# A nanobody against the sulfur carrier subunit of molybdopterin synthase

A leucine near the end of a target helix stands out at this site, ringed in the starting model by side chains from the nanobody's binding loops (the CDRs) and its framework. A tryptophan lies one turn back along the helix, and the loop leading into that helix carries a proline and a glutamate. The target is the molybdopterin synthase sulfur carrier subunit from Nitrosomonadales.

Target sequence: MKIEIVYFGKPRENLNISQETVDVPDESLTLTGLLAWLSLRGELWAQEMNEDRVRCAVNQEFAGLARPLNENDEIAITAHYHGCSEFWINDSRLRPIEPRFRENPCS

Starting nanobody: EVQLVESGGGLVQTGDSLRLSCAASGSDGGGYLMAWFRQAPGKQRELVARVDSNGNTFYADFAKVRFTISRDTAKQTVYLQMSSLRPEDTAVYYCAVIVNNRLYWGQGTQVTVSS

Here is the predicted structure of the unmutated complex.
């Protein structure tokens, strides 16, 4: 199964990768399974692809981790900002929250 | 539910070889990704090697020459053949598998390499 992954925020910066196309050998993959698959690339990936630390979208719509993946899906992965989900606020597309938002990210 | 049993660890001397085994039980189709990690005292856990369901392998730089990962899909078992062991290879070695979209870790097996 071929999918495209786009990274934003901390994952993008810490892993030094903005996007990639991957060919995953399992046709039954969910977002949870994708995060697990990416985690076994190495220690830094295991830290960044932690289910409690990431927020995902499939084809530009926010998705729960149980969401099944299909051939040619576009998966966006960014940091889950504890206390609020910073990238939901700014627009209809996923992107990192600007630094000034962190001063008062949640009411 | 998948359970992992590591074996083959122990105390050996510099230059010795060891073969680690990890058997996955409770899986119908086997794991599609199997891996070995290690954690030395006071250090972060690090990847040693991984193998996918197609047999494609990846090795950390320190393992490329001295270690070989292999799997027996019929037995749902992954192996790590370690050769030319050094004191710096002393660590707890953990098996990891992905089965049914879930990551499972073993309890670890101790490898100690004395000079």
């Amino acid at each position: 199964m071929k999918i495209e992954i786009v990274y934003f925020g901390k994952p993008r910066e810490n892993l030094n990768i903005s996007q990639e196309t991957v060919d995953v050998p399992d046709e039954s993959l969910t977002l949870t399974g994708l995060l697990a698959w990416l985690s076994l690339r190495g220690e830094l990936w295991a830290q960044e692809m932690n289910e409690d630390r990431v927020r995902c979208a499939v084809n530009q719509e926010f998705a729960g981790l149980a969401r099944p993946l299909n051939e040619n899906d576009e998966i966006a992965i960014t940091a889950h900002y504890h206390g609020c989900s910073e990238f939901w606020i700014n627009d209809s597309r996923l992107r990192p929250i600007e630094p000034r938002f962190r001063e008062n990210p949640c009411s | 539910e998948v359970q992992l049993v590591e074996s083959g660890g122990g105390l050996v001397q510099t230059g010795d070889s060891l073969r680690l085994s990890c058997a996955a039980s409770g899986s119908d189709g086997g794991g599609y990704l199997m891996a070995w990690f290690r954690q030395a005292p006071g250090k972060q856990r690090e990847l040693v090697a991984r193998v996918d369901s197609n047999g494609n392998t990846f090795y950390a730089d320190f393992a490329k020459v001295r270690f070989t990962i292999s799997r027996d899909t019929a037995k749902q078992t992954v192996y790590l053949q370690m050769s030319s062991l050094r004191p710096e290879d002393t660590a707890v070695y953990y098996c990891a598998v992905i089965v049914n979209n879930r990551l499972y870790w073993g309890q670890g097996t101790q490898v100690t390499v004395s000079s």

Numbering runs sequentially along each chain and follows no antibody scheme. Every structure and outcome here comes from computational prediction, and none from a laboratory measurement.

The target's leucine is Leu40 and its tryptophan is Trp37. At the start, binder Leu33 and Ile98 lie against both, while binder Phe37, Leu103 and Trp105 also meet Leu40, and binder Arg50 hydrogen bonds to its backbone. Toward the target loop, which holds Pro25 and Glu27, binder Tyr32 spans Leu29 and Trp37, and binder Asn101 bonds to the backbone of Ser28 and Thr30. Each mutant is made from, and compared with, the current lead, meaning the best design so far.

## CDR1 and the face of the helix

The first mutant combines Tyr32Arg and Ala35Val in CDR1 with Leu103Ile in CDR3, and it is predicted to bind far worse. In the starting design, Tyr32 covers target Leu29 and Trp37, Leu103 rests against target Leu40, and Ala35 just grazes it. The mutant cannot be placed reliably on the target, so its contacts are unknown. Putting a charge on a nonpolar patch could be costly, as could adding beta-branched side chains beside Leu40, but these effects cannot be separated.

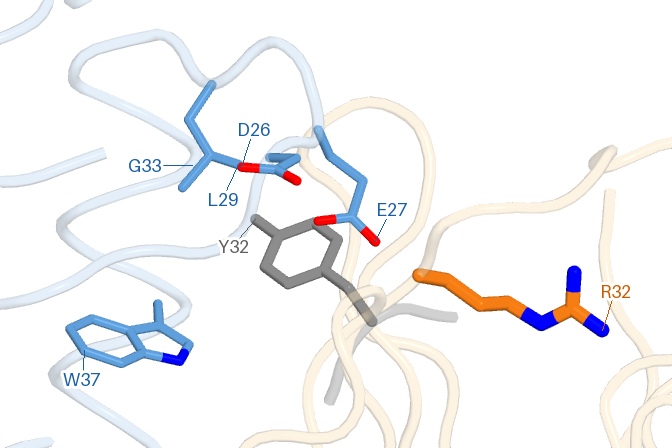
Tyr32Arg near target Glu27, Leu29 and Trp37, with the old side chain in gray, the new one in orange and target residues in blue. In every panel, a dashed line is a polar contact in that particular model; the discussion ignores those that don't recur across predictions.

Leu33Ser, in CDR1, is predicted to stabilize the complex greatly. The leucine lies against target Trp37 and Leu40, whereas the serine engages target Glu27, hydrogen bonding through both side chain and backbone. Binder Ser53 and Ile98 also gain contacts with Glu27, and Ala35 settles against Leu40, although Tyr32 leaves target Leu29 and Asn101 loses its bond to target Ser28. A small hydroxyl group suits a carboxylate, and the gain plausibly comes from this wider rearrangement around Glu27. The Ser33 mutant becomes the current lead.

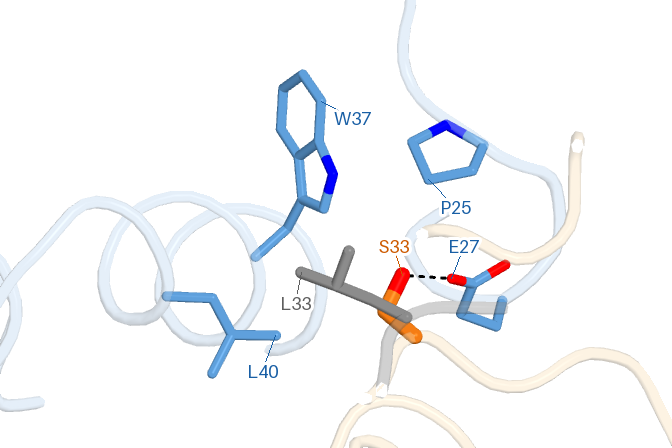
Leu33Ser with target Pro25, Glu27, Trp37 and Leu40.

## CDR2, between the helix end and the acidic loop

With Arg50Asp in CDR2, the nanobody is predicted to bind far worse. Arg50 donates a hydrogen bond to the backbone of target Leu40 and lies along Leu40 and Arg41. The mutant has no dependable modelled position. The end of a helix exposes carbonyl oxygens, which suit a long, positive donor, and a short, negative aspartate probably offers neither the reach nor the chemistry.

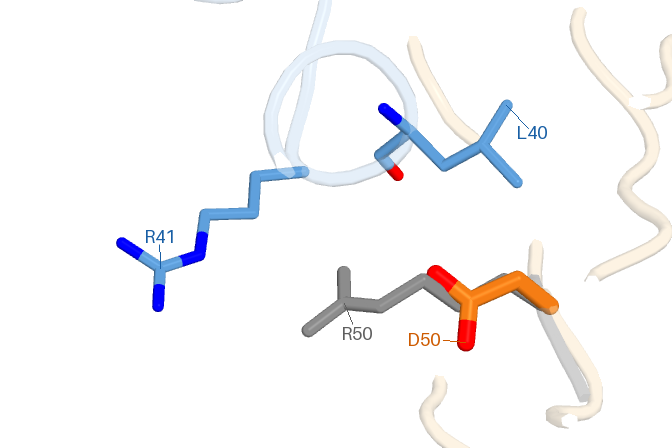
Arg50Asp, overlaid on the earlier design's pose, beside target Leu40 and Arg41.

Ser53Glu, further along CDR2, is predicted to destabilize the complex severely. The serine bonds to target Glu27 through both its backbone and its hydroxyl. No trustworthy arrangement emerges for the glutamate mutant, but a likely explanation is that it removes a donor and brings two negative charges together.

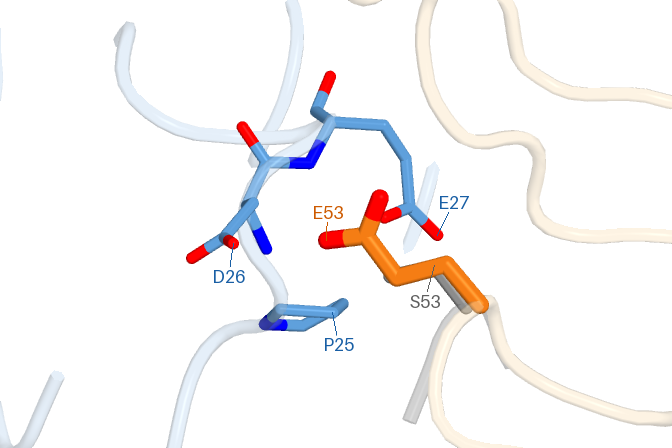
Ser53Glu, overlaid on the earlier design's pose, with target Pro25, Asp26 and Glu27.

Back at position 50, Arg50Tyr is predicted to bind worse. The tyrosine only brushes target Leu40, losing the arginine's backbone hydrogen bond and its contact with target Arg41. The penalty is smaller than with aspartate, perhaps because tyrosine brings no negative charge, yet its rigid ring seems unable to put a donor where the flexible arginine does. Arg50 stays.

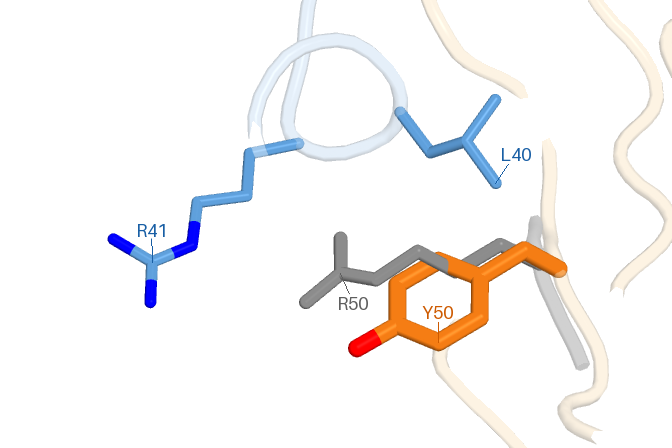
Arg50Tyr beside target Leu40 and Arg41.

## CDR3 along the loop and helix

Asn101Thr changes CDR3, and predicted binding is much worse. Asn101 makes a backbone-to-backbone hydrogen bond with target Glu27, bonds to the backbone of Leu29 and Thr30 and to the Thr30 side chain, and sits against Thr30 and Gly33. The mutant's placement is too uncertain to read. Threonine is also polar, but it is shorter and branched, and it probably cannot reproduce a network built around an amide.

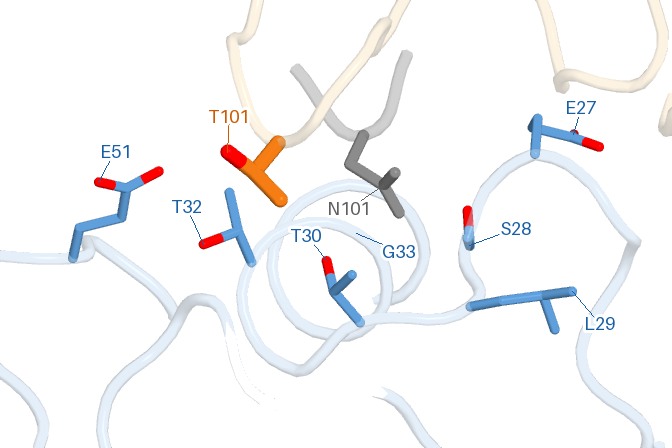
Asn101Thr, overlaid on the earlier design's pose, near target Glu27, Leu29, Thr30 and Gly33.

A large destabilization is predicted for Leu103Phe, also in CDR3. In the current lead, this leucine only skims target Ala36, Ser39 and Leu40, and the phenylalanine mutant yields no reliable complex. Light contact need not mean spare room: a broad ring may crowd the helix or disturb CDR3 itself.

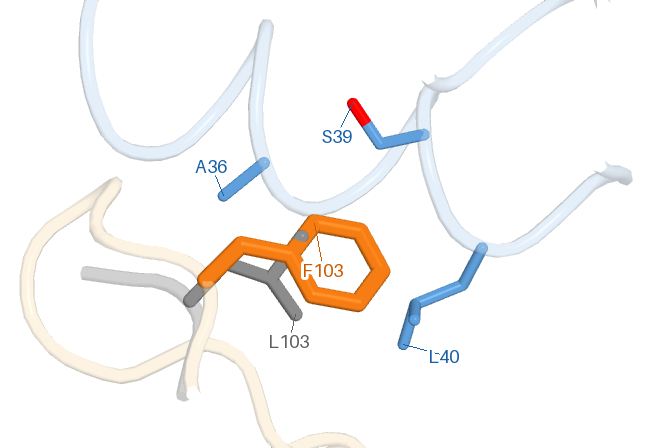
Leu103Phe, overlaid on the earlier design's pose, with target Ala36, Ser39 and Leu40.

The CDR3 mutant Ile98Glu is predicted to bind far worse. Ile98 occupies the middle of the interface, touching target Ala36, Trp37 and Leu40 as well as Glu27. The mutant's contacts cannot be assigned, but a glutamate here would presumably bury a charge against a nonpolar surface, close to another acid.

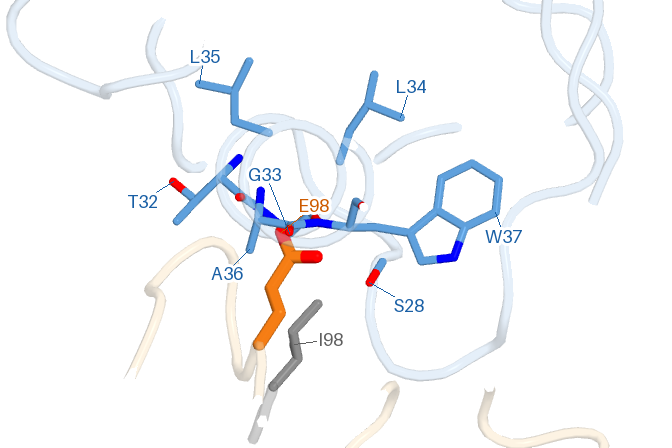
Ile98Glu, overlaid on the earlier design's pose, near target Gly33, Ala36 and Trp37.

Leu103Val is predicted to destabilize the complex, though less than phenylalanine does. Valine makes firmer contact with target Ala36 than leucine does, and binder Asn101 gains contact with target Thr32 and a bond to the Gly33 backbone. In exchange, binder Ser33 stops packing against target Glu27, Ser53 loses its backbone bond to that residue, and framework Gln44 leaves target Glu43. The local gains appear to cost more elsewhere, and Leu103 is retained.

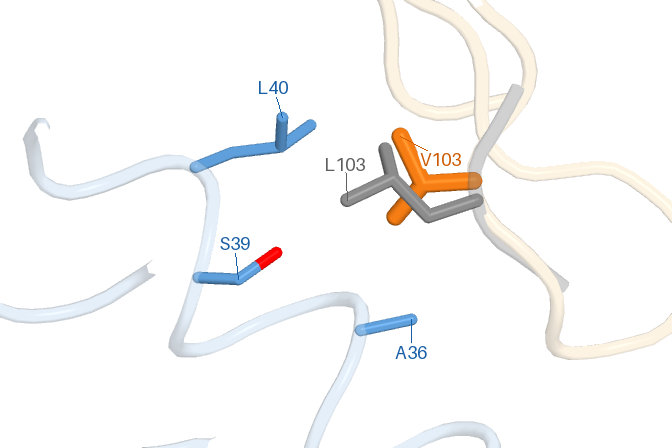
Leu103Val with target Ala36, Ser39 and Leu40.

Ile98Asn puts a neutral amide at the centre of the interface and is predicted to bind much worse. With no credible placement for the mutant, nothing shows what replaces the isoleucine's contacts with target Ala36, Trp37 and Leu40. Since both glutamate and asparagine fare badly, charge alone is an unlikely explanation. The shared problem is probably the loss of a hydrophobic side chain.

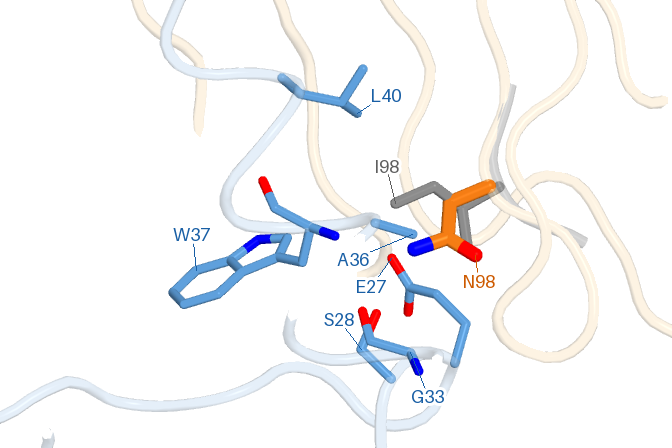
Ile98Asn, overlaid on the earlier design's pose, near target Glu27, Ala36, Trp37 and Leu40.

## CDR1 across the loop and helix

Gly31Leu, in CDR1, is predicted to bind better. The glycine is in marginal contact with target Glu27, and the leucine has no consistent target partner. Binder Asn54 gains contact with target Pro25, while Ser33 loses its hydrogen bonds and packing with Glu27. These contacts do not readily explain the gain, although replacing a flexible glycine may alter the loop's preferred shape. The current lead now carries Leu31 and Ser33.

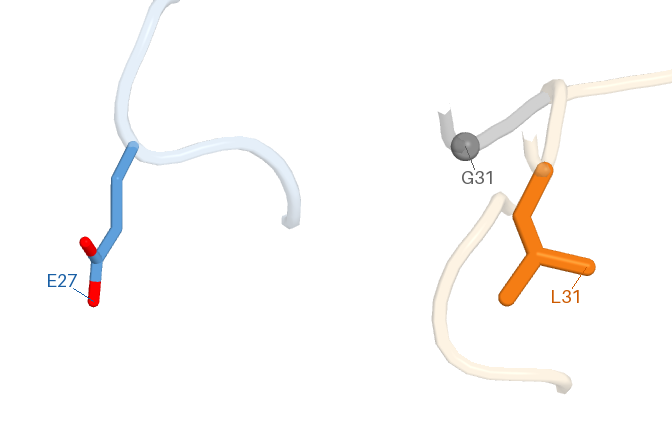
Gly31Leu near target Glu27.

Next door, Tyr32Phe leaves predicted binding about the same. Tyr32 has no persistent target contact in this background, whereas the phenylalanine reaches target Leu29, and binder Leu103 gains contact with target Ala36. The hydroxyl seems dispensable, but the added contacts bring no clear advantage, and the current lead keeps its tyrosine.

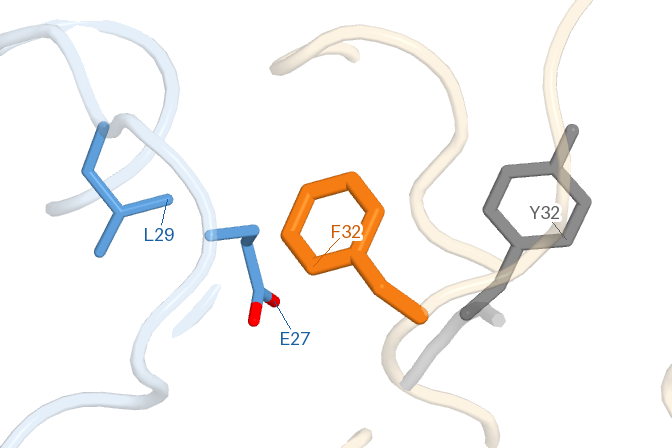
Tyr32Phe with target Glu27 and Leu29.

Ser33Leu restores the starting residue and is predicted to destabilize the complex greatly. The serine now makes only glancing contact with target Pro25, Trp37 and Leu40, and the leucine mutant cannot be positioned with confidence. Lost Ser33 bonds to Glu27 cannot be the reason, because the current lead already lacks them. The larger side chain may fit poorly with this particular set of surrounding residues.

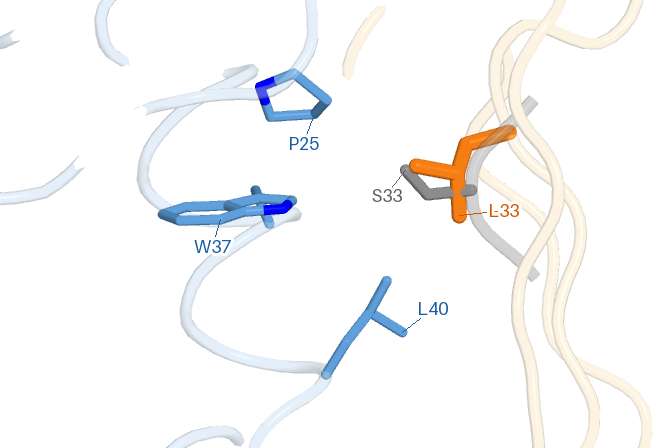
Ser33Leu with target Pro25, Trp37 and Leu40.

For Ala35Trp, at the end of CDR1, the prediction is far worse binding. The alanine's methyl group already meets target Leu40, and the tryptophan mutant finds no well-defined position. An indole probably fills the space that Leu40 needs on the nanobody's surface.

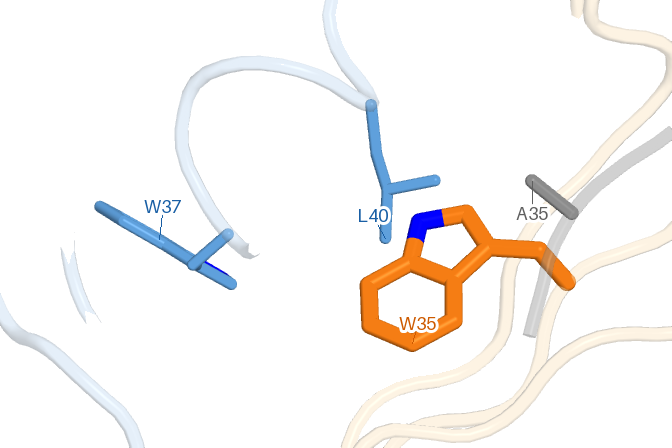
Ala35Trp beside target Trp37 and Leu40.

## The joint surface of CDR1 and CDR2

Together, Tyr32Phe, Ser33Leu and the CDR2 mutation Thr57Ile are predicted to bind far worse. Leu33 rests against target Leu40, but positions 32 and 57 have no lasting target contact before or after. Binder Leu103 gains Leu40 as Ala35 loses it, and binder Arg45 leaves target Glu43. The result resembles that of Ser33Leu alone, though a contribution from Ile57 cannot be excluded.

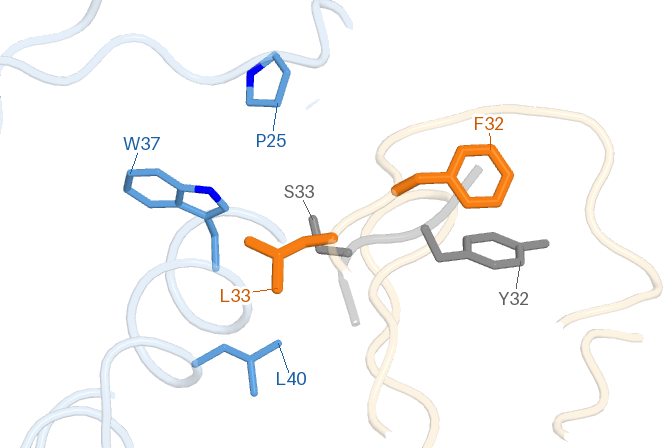
Ser33Leu and Tyr32Phe with target Pro25, Trp37 and Leu40.

Combining Leu31Ala with Tyr32Phe and Ser33Leu is predicted to destabilize the complex strongly. Unlike the residues they replace, Phe32 spreads over target Pro25, Glu27, Leu29 and Trp37, and Leu33 sits firmly against Trp37 and Leu40. Position 31 remains out of contact. Binder Leu103 gains Leu40, Ala35 loses it, and Arg50 loses its packing with target Arg41. The extensive new contacts do not account for the poor result. Removing Leu31 may matter, but this mutant does not isolate it.

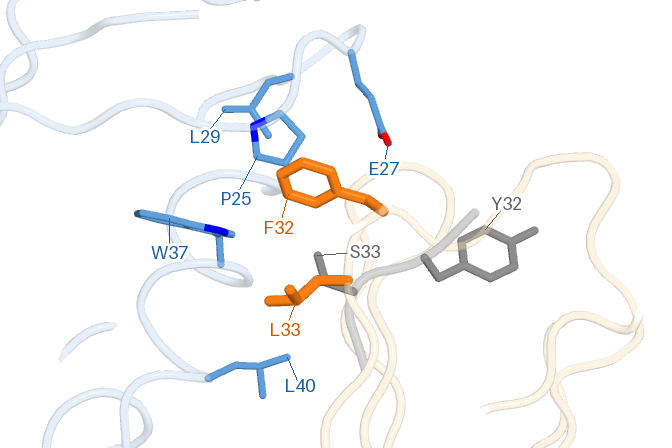
Tyr32Phe and Ser33Leu with target Pro25, Glu27, Leu29, Trp37 and Leu40.

Combining Phe58Glu in CDR2 with Tyr32Phe and Ser33Leu is predicted to stabilize the complex. Phe32 again covers target Pro25, Glu27, Leu29 and Trp37, and Leu33 meets Trp37 and Leu40. Binder Arg50 adds a hydrogen bond to the backbone of Trp37, and framework Leu47 reaches target Arg41. Against that, Arg50 no longer packs with Arg41 yet lies near its like charge, Ala35 loses Leu40, and binder Arg45 loses target Glu43.

Neither residue at position 58 holds a contact with the target. Still, the same CDR1 pair fares badly in the two preceding mutants, so Glu58 may help indirectly, perhaps by influencing the nearby Arg50. Those mutants each carry another mutation, which leaves the credit with the combination. All three mutations join Leu31 in the current lead.

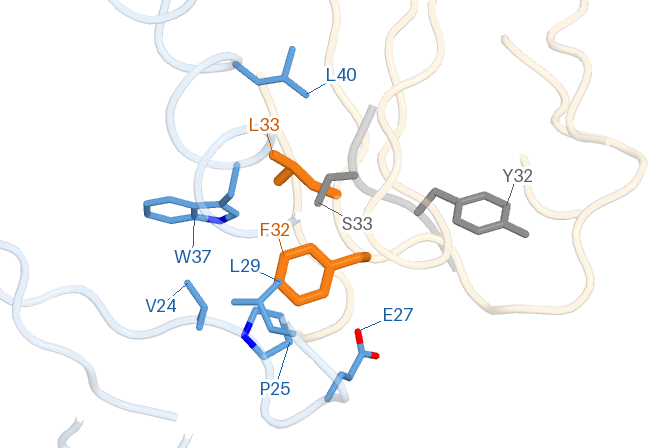
Tyr32Phe and Ser33Leu among target Val24, Pro25, Glu27, Leu29, Trp37 and Leu40.

The reversal Phe32Tyr makes essentially no difference to predicted binding. Tyrosine keeps the ring's contacts with target Pro25, Glu27, Leu29 and Trp37, and adds a hydrogen bond to the Pro25 backbone. That bond may only repay the cost of taking the hydroxyl out of water. As before, the two aromatic residues perform alike, and Phe32 stays.

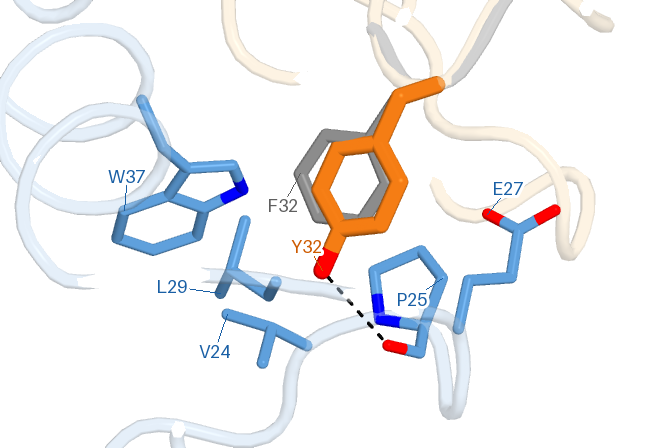
Phe32Tyr with target Pro25, Glu27, Leu29 and Trp37.

Arg50Val, Ser53Leu and Asn54Trp make CDR2 more hydrophobic, and this mutant is predicted to bind far worse. In the current lead, Arg50 bonds to the backbone of target Trp37 and Leu40, Ser53 bonds to target Glu27, and Asn54 lies against target Pro25. The mutant's complex is too uncertain to interpret. Valine and leucine side chains cannot form those hydrogen bonds, which fits the earlier losses at positions 50 and 53, while the effect of Trp54 is unknown.

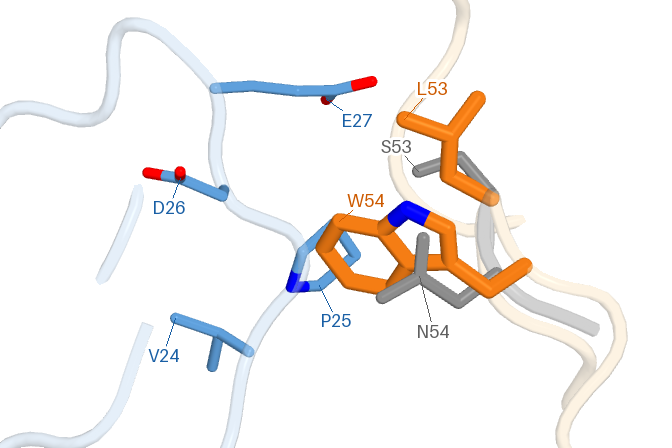
Asn54Trp and Ser53Leu, overlaid on the earlier design's pose, near target Pro25, Asp26 and Glu27.

## The whole interface

The best design is the lead produced by Tyr32Phe, Ser33Leu and Phe58Glu. Because position 33 has returned to leucine, it differs from the start only by Gly31Leu, Tyr32Phe and Phe58Glu. It is predicted to bind far better than the starting nanobody, and its interface is modelled with confidence.

Final nanobody: EVQLVESGGGLVQTGDSLRLSCAASGSDGGLFLMAWFRQAPGKQRELVARVDSNGNTEYADFAKVRFTISRDTAKQTVYLQMSSLRPEDTAVYYCAVIVNNRLYWGQGTQVTVSS

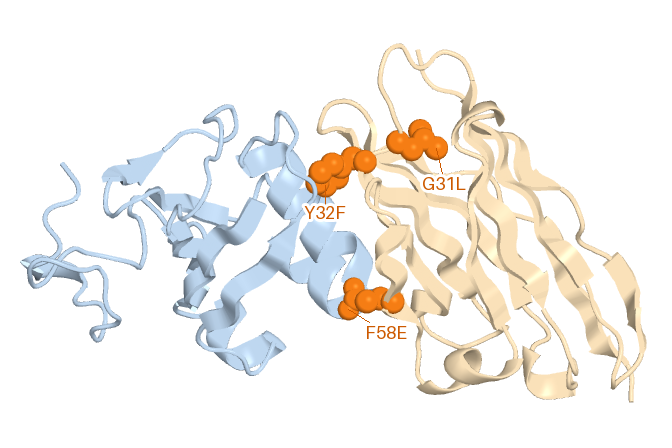
The whole final complex, with the target in pale blue, the binder in pale orange and the side chains that differ from the start as orange spheres.

The predictions favor a hydrophobic cradle around target Leu40 and Trp37, formed by binder Ile98 and Leu33, with Phe37, Ala96, Leu103 and Trp105 closing around Leu40. Position 98 does best as a nonpolar residue, position 35 as a small one, and position 103 as leucine in preference to valine or phenylalanine. Either phenylalanine or tyrosine at binder position 32 extends this surface toward target Pro25 and Leu29.

Around that core, they favor well-placed hydrogen bonding groups on the binder: Arg50 for the backbone at the helix end, Ser53 for target Glu27, and Asn101 for the target loop around Thr30. Position 33 depends on context. Serine is preferred in the earlier backgrounds, while leucine does well alongside Leu31, Phe32 and Glu58, even though Leu31 and Glu58 have no regular target partner. The changes to avoid, by these predictions, are acids at binder positions 50, 53 and 98, polar residues in the hydrophobic centre, large rings at 35 and 103, and replacements that strip the rim of its hydrogen bond donors.